The target is acetate kinase from Lactobacillaceae, an enzyme that transfers phosphate between ATP and acetate, and the sequence used may be only one domain of it. The site lay along a helix and the strands and loops beside it. The binder was an antibody Fv. All structures and outcomes here are a structural model's predictions, likely but unverified.

Target sequence: MSKVLIVNAGSSLLKFKLFDMPKEDVLADGEIERLNMPGSIVKVKYGDGQVYKTVEDNIDYERSAAIMLNGLKDLEAV

Starting design: VH: EVQLVQSGAEVKKPGSSVKVSCKASGYTFTYFRIHWVRQAPGQGLEWIGYIILDSGNTKYAQKFQGRVTLTSDKSTSTAYMELSSLRSEDTAVYYCARLPQVFSHETVWGQGTTVTVSS VL: DIQMTQSPSSLSASVGDRVTITCRASEHIENFLSWYQQKPGKVPKLLIYNAKKLEEGVPSRFSGSGSGTDFTLTISSLQPEDVATYYCQHYYDLAPTFGQGTRLEIK

Predicted complex (target, then binder):
């Protein structure tokens, strides 16, 4: 059993999904919008219906990766 | 609404062990992590470790490695903290708590359990 | 484990004063830091999360700043009800340690 993280990074948007393979269950589904702009938006769905949303100014790719990876680490501690 | 309810106060002798319970209600997330934190009289908050209720997975602070054991009973949604080889310095209020995570800022504290270690 | 160091350990200030309390992490923790207020005999109450975000219901005189290793909690105009001990805590990894605390009193 393995976990697969798919990351799609654009100029203003980063999206990610964490899958539980081979079943292809989605463990987390997130996006970070308005990168490098005032009012960047983090949205994550995880678990059985948990929803997280927050706003932070001027999220760049490095901070996006930190949010994603540290947040996913919290979920992987099962 | 998540609630954490702890067992009552304990008075213990040096060298013995104590086991504190923390019953959780109102959670639905399978990775629900319970942290244990203590506070000696007049002192600060000290993180002890955590347990994930449903899986029993644990992590301990280095200071407590080898003296603390965290366990859970999924059927009763109850976490347990056992601290062995008690010393007077272990006199403290022991809390179970939900603490902030990257994807969740929910905080919930149990009412605390006073453990007194005296001869 | 990441070490969190607060300063000062205690301070006295007058009602209306601007108060600052600092917290330093032993390694880079991004903005994954919270501040708590604890009054005697009470459980800690969350004030600030993600270094700068005010928890719902917390008075706007409280604010947080910083990222990386150096963080500050500010009370813009001290009120009598702000007498408490304040703690920082990180959640950068799975060992969320606390600062040693800062006791705040009114002169």
């Amino acid at each position: 059993m393995s976990k697969v993280l798919i990351v799609n990074a654009g100029s203003s948007l980063l999206k990610f999904k964490l899958f539980d393979m081979p079943k292809e269950d989605v463990l987390a589904d997130g996006e970070i919008e308005r990168l490098n702009m005032p009012g960047s938006i983090v949205k994550v769905k995880y678990g059985d219906g948990q929803v997280y949303k927050t706003v932070e100014d001027n999220i760049d790719y490095e901070r996006s990766a930190a949010i994603m990876l540290n947040g996913l680490k919290d979920l992987e501690a099962v | 609404e998540v609630q954490l309810v702890q067992s009552g106060a304990e008075v213990k002798k040096p060298g013995s062990s104590v086991k504190v319970s923390c019953k959780a209600s109102g959670y639905t997330f399978t990775y629900f992590r319970i942290h244990w934190v203590r506070q000696a009289p007049g002192q600060g908050l000290e993180w002890i470790g955590y347990i994930i209720l449903d899986s029993g997975n644990t992590k301990y602070a280095q200071k407590f490695q080898g003296r603390v054991t965290l366990t859970s009973d999924k059927s009763t949604s109850t976490a347990y903290m056992e601290l062995s080889s008690l010393r007077s310095e272990d006199t403290a209020v022991y809390y179970c708590a939900r603490l902030p995570q990257v994807f969740s800022h929910e905080t919930v504290w149990g009412q605390g359990t006073t453990v007194t270690v005296s001869s | 484990d990441i070490q969190m160091t607060q300063s000062p350990s205690s301070l006295s200030a007058s009602v209306g004063d601007r108060v600052t309390i600092t917290c330093r992490a032993s390694e880079h923790i991004e903005n994954f830091l919270s501040w708590y207020q604890q009054k005697p005999g009470k459980v800690p109450k969350l004030l600030i999360y993600n270094a700068k975000k005010l928890e719902e219901g917390v008075p706007s005189r409280f604010s947080g700043s910083g990222s990386g290793t150096d963080f500050t909690l500010t009370i813009s105009s001290l009120q009598p009800e702000d007498v408490a001990t304040y703690y920082c805590q990180h959640y950068y990894d799975l060992a969320p340690t606390f600062g040693q605390g800062t006791r705040l009193e009114i002169k």

Numbering is sequential along each chain. Binder residues are labelled VH or VL, and unlabelled residues belong to the target.

At the start, VH Val102 and VH Phe103 in CDR-H3 lay between the helix, around Gly71, and the strands bearing Tyr46 and Tyr52. CDR-H1 touched Gln50 and Asp74, while the VL loops met Val55, Ala66, Asn70 and Lys73. Each round mutated the incumbent, the best design so far, and was ranked against it.

Round 1 made VH S104G in CDR-H3, and the design ranked lower. The serine had grazed Tyr46 and Tyr52, whereas glycine grazed only Tyr52. So small a contact change explained little, though glycine may have loosened the loop. The starting design remained the incumbent.

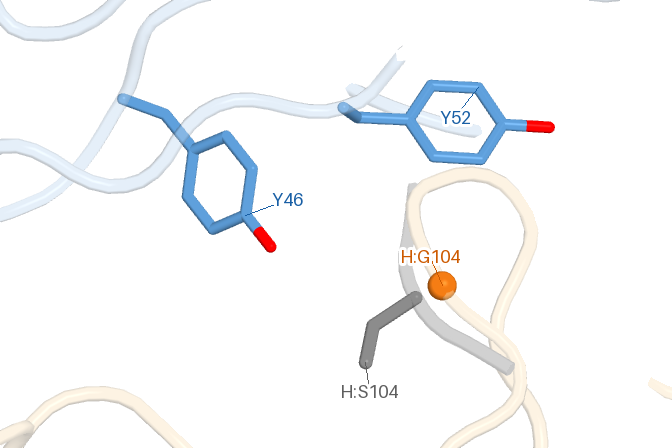
VH S104G beside target Tyr46 and Tyr52, with the old side chain gray, the new one orange and the target's residues blue. Only one of the repeated predictions is pictured each time, with dashes for its possible hydrogen bonds; the text counts only contacts that most of the models share.

In round 2, VH Y31N in CDR-H1 ranked higher and was kept. Tyrosine and asparagine both only brushed Leu75, so the local contacts did not explain the gain. Elsewhere VL Phe32 began packing against Arg63, which may have reflected a small shift of the whole Fv.

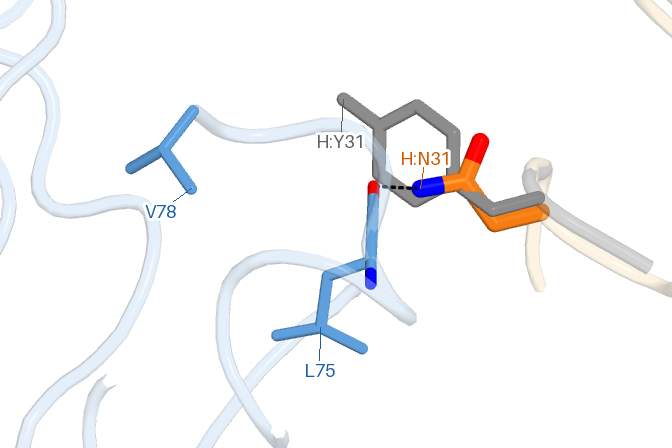
VH Y31N with target Leu75 and Val78.

VH F29Y, also in CDR-H1, left the ranking about level in round 3. The ring still packed against Gln50, and the new hydroxyl hydrogen-bonded to it. A bond to an exposed amide often just replaces one to water, which may be why it earned nothing. The incumbent stayed.

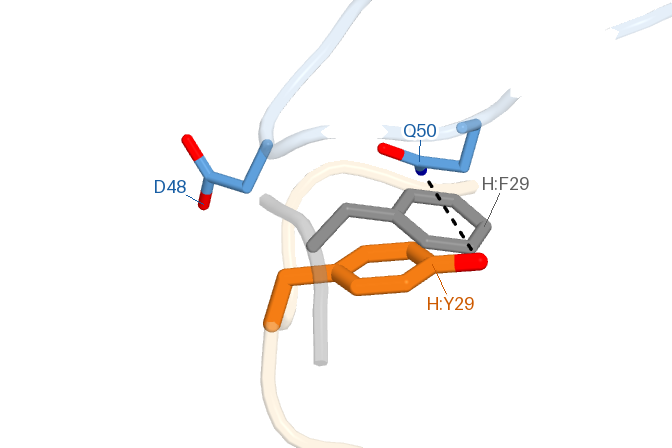
VH F29Y near target Asp48 and Gln50.

Round 4 tried VL N31W in CDR-L1, which ranked lower and was dropped. The asparagine had hydrogen-bonded to Glu56 and Arg63 and packed against the latter. Tryptophan gave up those bonds to lie on Arg63, Ala66 and Ile67. VH Val102 also lost its backbone bond to Tyr52, and VL Phe32 its packing on Arg63, suggesting that the bulky ring had displaced its neighbours.

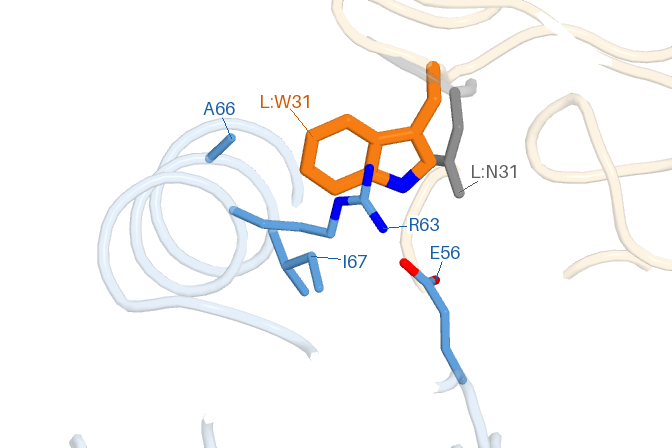
VL N31W among target Glu56, Arg63, Ala66 and Ile67.

With VH S104N in CDR-H3, round 5 ranked higher and supplied a new incumbent. Asparagine kept serine's faint contacts with Tyr46 and Tyr52 and added an equally faint one with Gln50, while VH Val102 stopped packing against Ile67. These contacts hardly accounted for the result. Taken with round 1, it hinted that a modest polar side chain helped shape the loop.

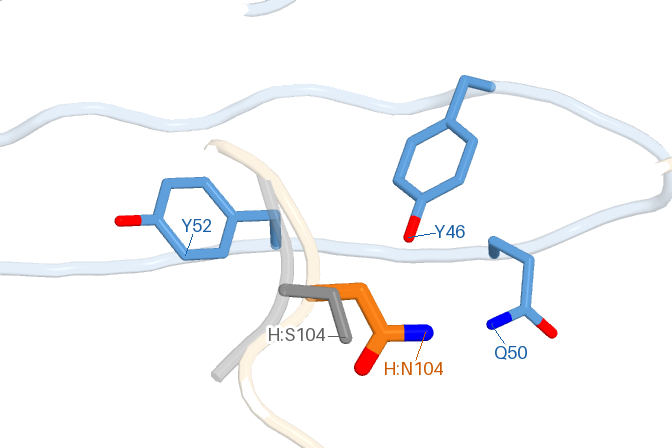
VH S104N beside target Tyr46, Gln50 and Tyr52.

The mutation in round 6 was VL K53F in CDR-L2. It ranked lower and was discarded. Lysine had hydrogen-bonded to the backbone of Val55, which a phenyl ring cannot do, and the ring rested on Glu56 instead. The bonds from VL Asn31 to Glu56 and VL Asn50 to Tyr52 disappeared too, as did the packing of VL Phe32 on Ile67. This strand seemed to prefer a polar partner.

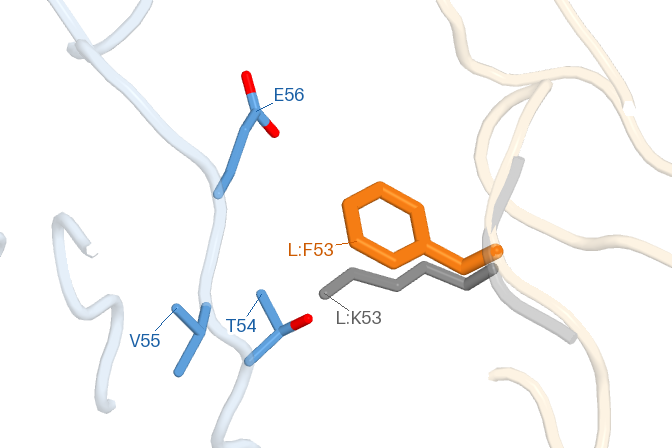
VL K53F along target Thr54, Val55 and Glu56.

Round 7 placed VH S55E in CDR-H2, and the rank was essentially unchanged. Both side chains merely skimmed Ala77, so the added charge apparently found no partner at this rim position. It was not retained.

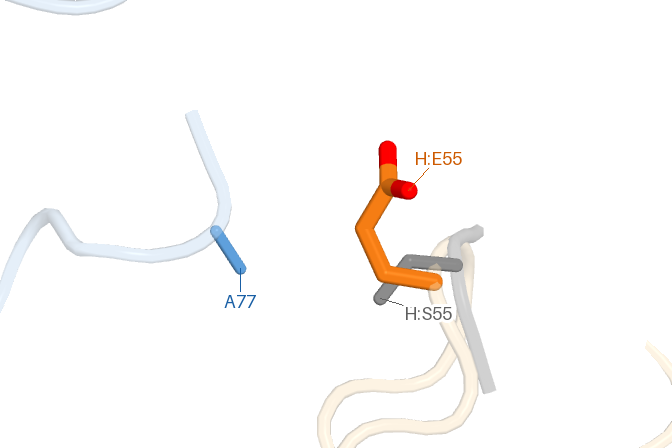
VH S55E near target Ala77.

Round 8 combined VH N104W and VH H105M in CDR-H3 with VL K53V in CDR-L2, and ranked far lower. Tryptophan made only the light contacts that asparagine had, and methionine packed against Tyr52 as histidine had. Valine lost the backbone bond to Val55 and just grazed that residue and Thr54. VH Gln101 traded packing on Asp74 for a hydrogen bond, VL Tyr49 bonded to Thr54, and VL Leu94 reached Ala77. However, VH Val102 lost its backbone bond to Asp74, and VL Glu30 its salt bridge with Arg63. The lysine's loss echoed round 6, but no single mutation could be blamed, and none was kept.

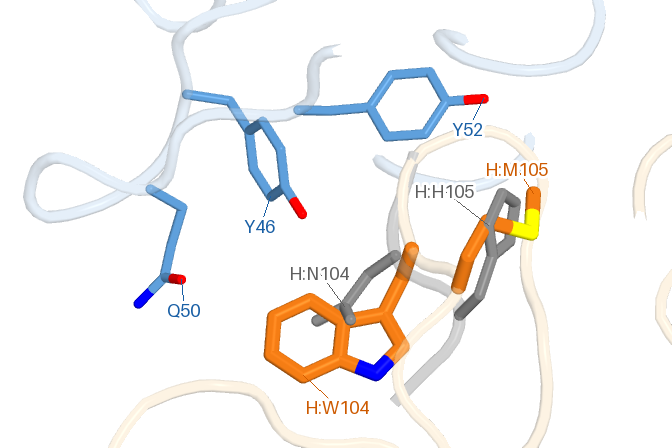
VH N104W and VH H105M with target Tyr46, Gln50 and Tyr52.

In round 9, VH T28H in CDR-H1 joined VH Q101K and VH H105Y in CDR-H3, and the set ranked far lower. Threonine had brushed Asp48 and Gln50, and histidine brushed only Asp48. Lysine packed against Asp74 as glutamine had, without forming a salt bridge. At VH position 105, tyrosine lost the packing on Tyr52 and found no stable replacement. That was the clearest loss, though not a proven cause. The incumbent held.

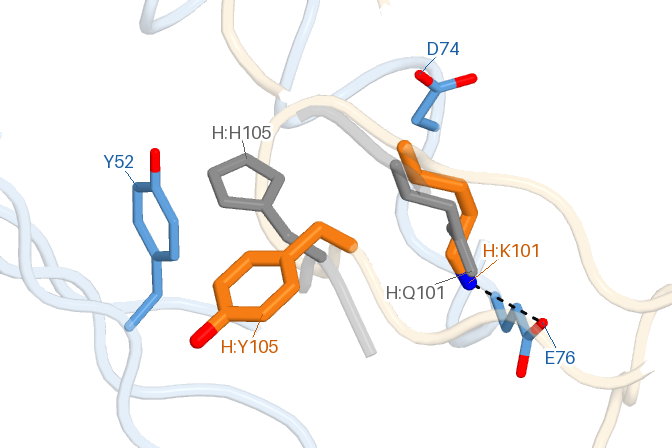
VH Q101K and VH H105Y with target Tyr52, Asp74 and Glu76.

Round 10 brought together VH F29Y in CDR-H1, VH F103W in CDR-H3 and VL N31S in CDR-L1. The design ranked higher, and all three were carried forward. At VH position 103, phenylalanine had packed against Val44, Tyr46, Tyr52, Gly71 and Leu72, with a backbone bond to Tyr46. Tryptophan preserved all this and reached Phe16, Ala28, Met68 and Leu75. It also hydrogen-bonded to the backbone of Ile67, as an indole NH can and a phenyl ring cannot.

VH Tyr29 simply packed against Gln50, like its predecessor. VL Ser31 only grazed Arg63, giving up asparagine's bonds to it and Glu56, so those were evidently dispensable here. VH Thr30 gained packing and a hydrogen bond with Asp48, VH Val102 regained Ile67, and VL Glu30 lost its salt bridge with Arg63. Fuller occupation of the hydrophobic pocket was a plausible reason for the gain, but the tryptophan was never tested alone.

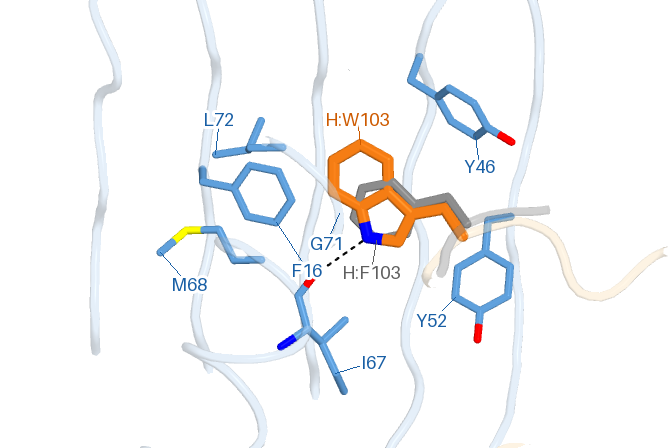
VH F103W among target Phe16, Tyr46, Tyr52, Ile67, Met68, Gly71 and Leu72.

VH R33Y in CDR-H1, with VL D93W and VL L94V in CDR-L3, ranked about the same in round 11. Tyrosine kept arginine's bond to the Asp74 backbone but exchanged the salt bridge for packing. Where aspartate had skimmed Lys73, tryptophan packed against Leu69, Asn70 and Lys73 and made a backbone bond to Asn70. Valine held Lys73 and swapped Ala77 for Asp74. Arg63 gained polar contacts with VL Glu30, VL Ser31 and VL Asn50, while VH Thr30 let go of Asp48. Gains and losses may have cancelled, and the incumbent remained.

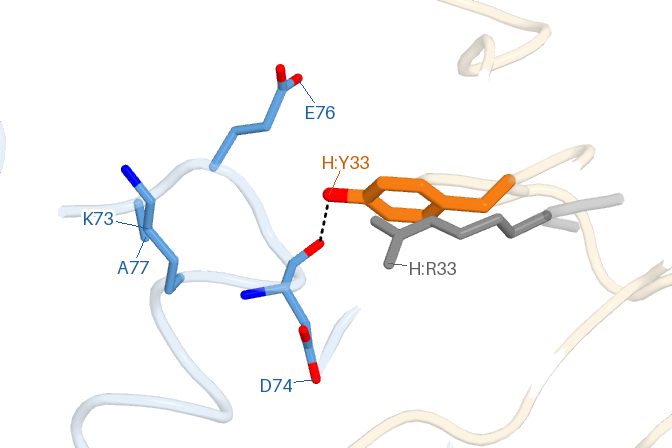
VH R33Y with target Lys73, Asp74, Glu76 and Ala77.

Round 12 made VL F32R in CDR-L1, which ranked far lower and was rejected. The phenyl ring had covered Ala66, Ile67 and Asn70 on the helix, but arginine only brushed Ala66. VH Val102 lost Ile67, and VH Thr30 lost Asp48, although VH Tyr29 picked up packing there. A flexible cation probably suited this largely nonpolar patch poorly, especially with Arg63 nearby.

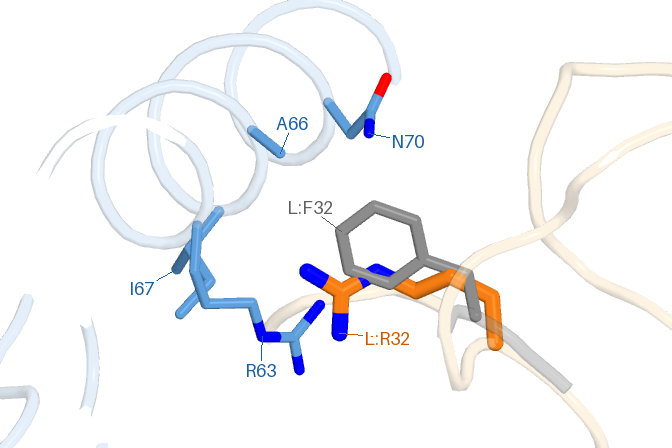
VL F32R facing target Arg63, Ala66, Ile67 and Asn70.

For VH N57M in CDR-H2, round 13 showed no real change in rank. Methionine kept the packing on Val78 but lost asparagine's hydrogen bonds to the backbones of Ala77 and Val78. These bonds, at the very end of the modelled chain, apparently mattered little. The asparagine stayed.

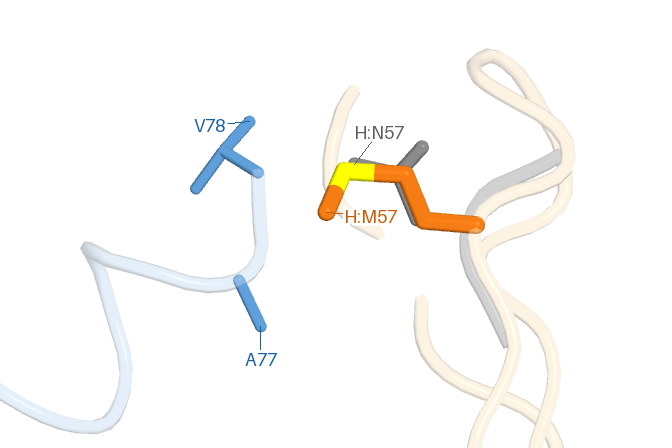
VH N57M beside target Ala77 and Val78.

Round 14 tested VH Q101M and VH W103F in CDR-H3 with VL Y92L in CDR-L3. The result ranked lower and was set aside. Methionine packed against Asp74, which glutamine had by then only grazed, while leucine loosened tyrosine's contact with Asn70. Phenylalanine still occupied the pocket and touched Ile67, but lost the bond to its backbone and the reach to Phe16, Ala28, Met68 and Leu75. VL Ser31 bonded to Arg63, VL Asn50 bonded to Glu56 and Arg63, and VL Phe32 slipped off Ala66. The outcome fitted a preference for tryptophan without isolating it.

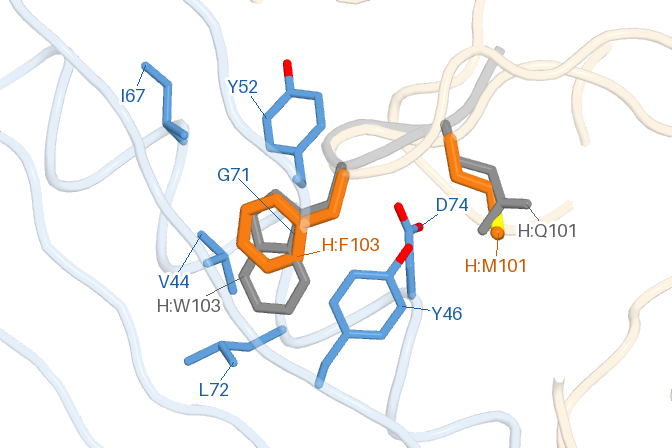
VH W103F and VH Q101M with target Val44, Tyr46, Tyr52, Ile67, Gly71, Leu72 and Asp74.

In round 15, VH Y29Q in CDR-H1 accompanied VH V102L and VH W103S in CDR-H3, and the design ranked far lower. The complex could not be modelled with confidence, so no new contacts could be read. Previously the tyrosine had lain on Gln50, the valine had packed against Ile67, Asn70 and Gly71 with a backbone bond to Asp74, and the tryptophan had filled the pocket. Serine was presumably too small and polar for that role, though the other mutations may have contributed. None was adopted.

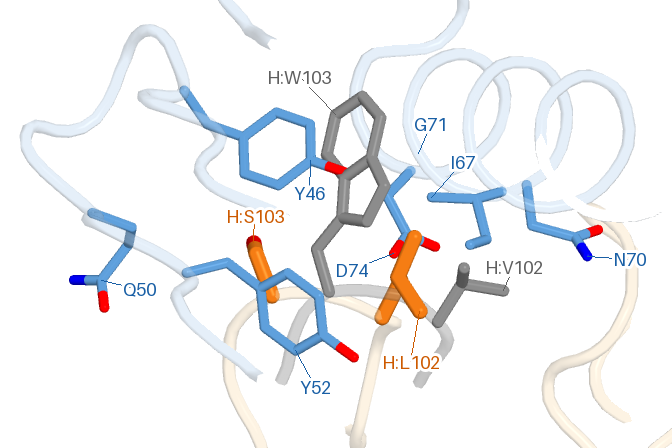
VH W103S and VH V102L with target Tyr46, Gln50, Tyr52, Ile67, Asn70, Gly71 and Asp74.

The best design overall came from round 10. It carried VH F29Y, VH Y31N, VH F103W, VH S104N and VL N31S, ranked far higher than the start, and had a confidently predicted interface.

Final design: VH: EVQLVQSGAEVKKPGSSVKVSCKASGYTYTNFRIHWVRQAPGQGLEWIGYIILDSGNTKYAQKFQGRVTLTSDKSTSTAYMELSSLRSEDTAVYYCARLPQVWNHETVWGQGTTVTVSS VL: DIQMTQSPSSLSASVGDRVTITCRASEHIESFLSWYQQKPGKVPKLLIYNAKKLEEGVPSRFSGSGSGTDFTLTISSLQPEDVATYYCQHYYDLAPTFGQGTRLEIK

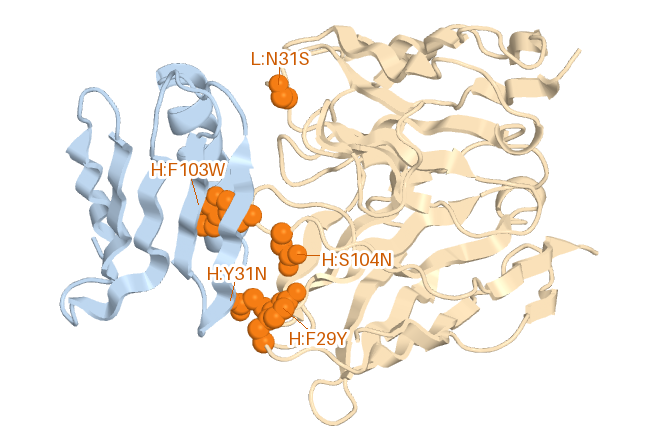
The whole final complex, with the target pale blue, the binder pale orange and side chains that differ from the start shown as orange spheres.

Taken together, the predictions favored a large aromatic at VH position 103, probably tryptophan, in the pocket between the helix and the strands around Tyr46. Beside it, the best design held VH Val102 against the helix and VH His105 against Tyr52, though neither was varied alone. Single mutations supported phenylalanine at VL position 32 over Ala66, Ile67 and Asn70, a lysine at VL position 53 bonding to the Val55 backbone, and asparagine at VH positions 31 and 104. VH position 29 accepted either phenylalanine or tyrosine against Gln50, and VH positions 55 and 57 tolerated the changes tried.

The predictions disfavored arginine at VL position 32, hydrophobic replacements at VL position 53, tryptophan at VL position 31, glycine at VH position 104 and combinations that shrank the pocket residue. Extra polar contacts around the rim did not reliably raise the rank.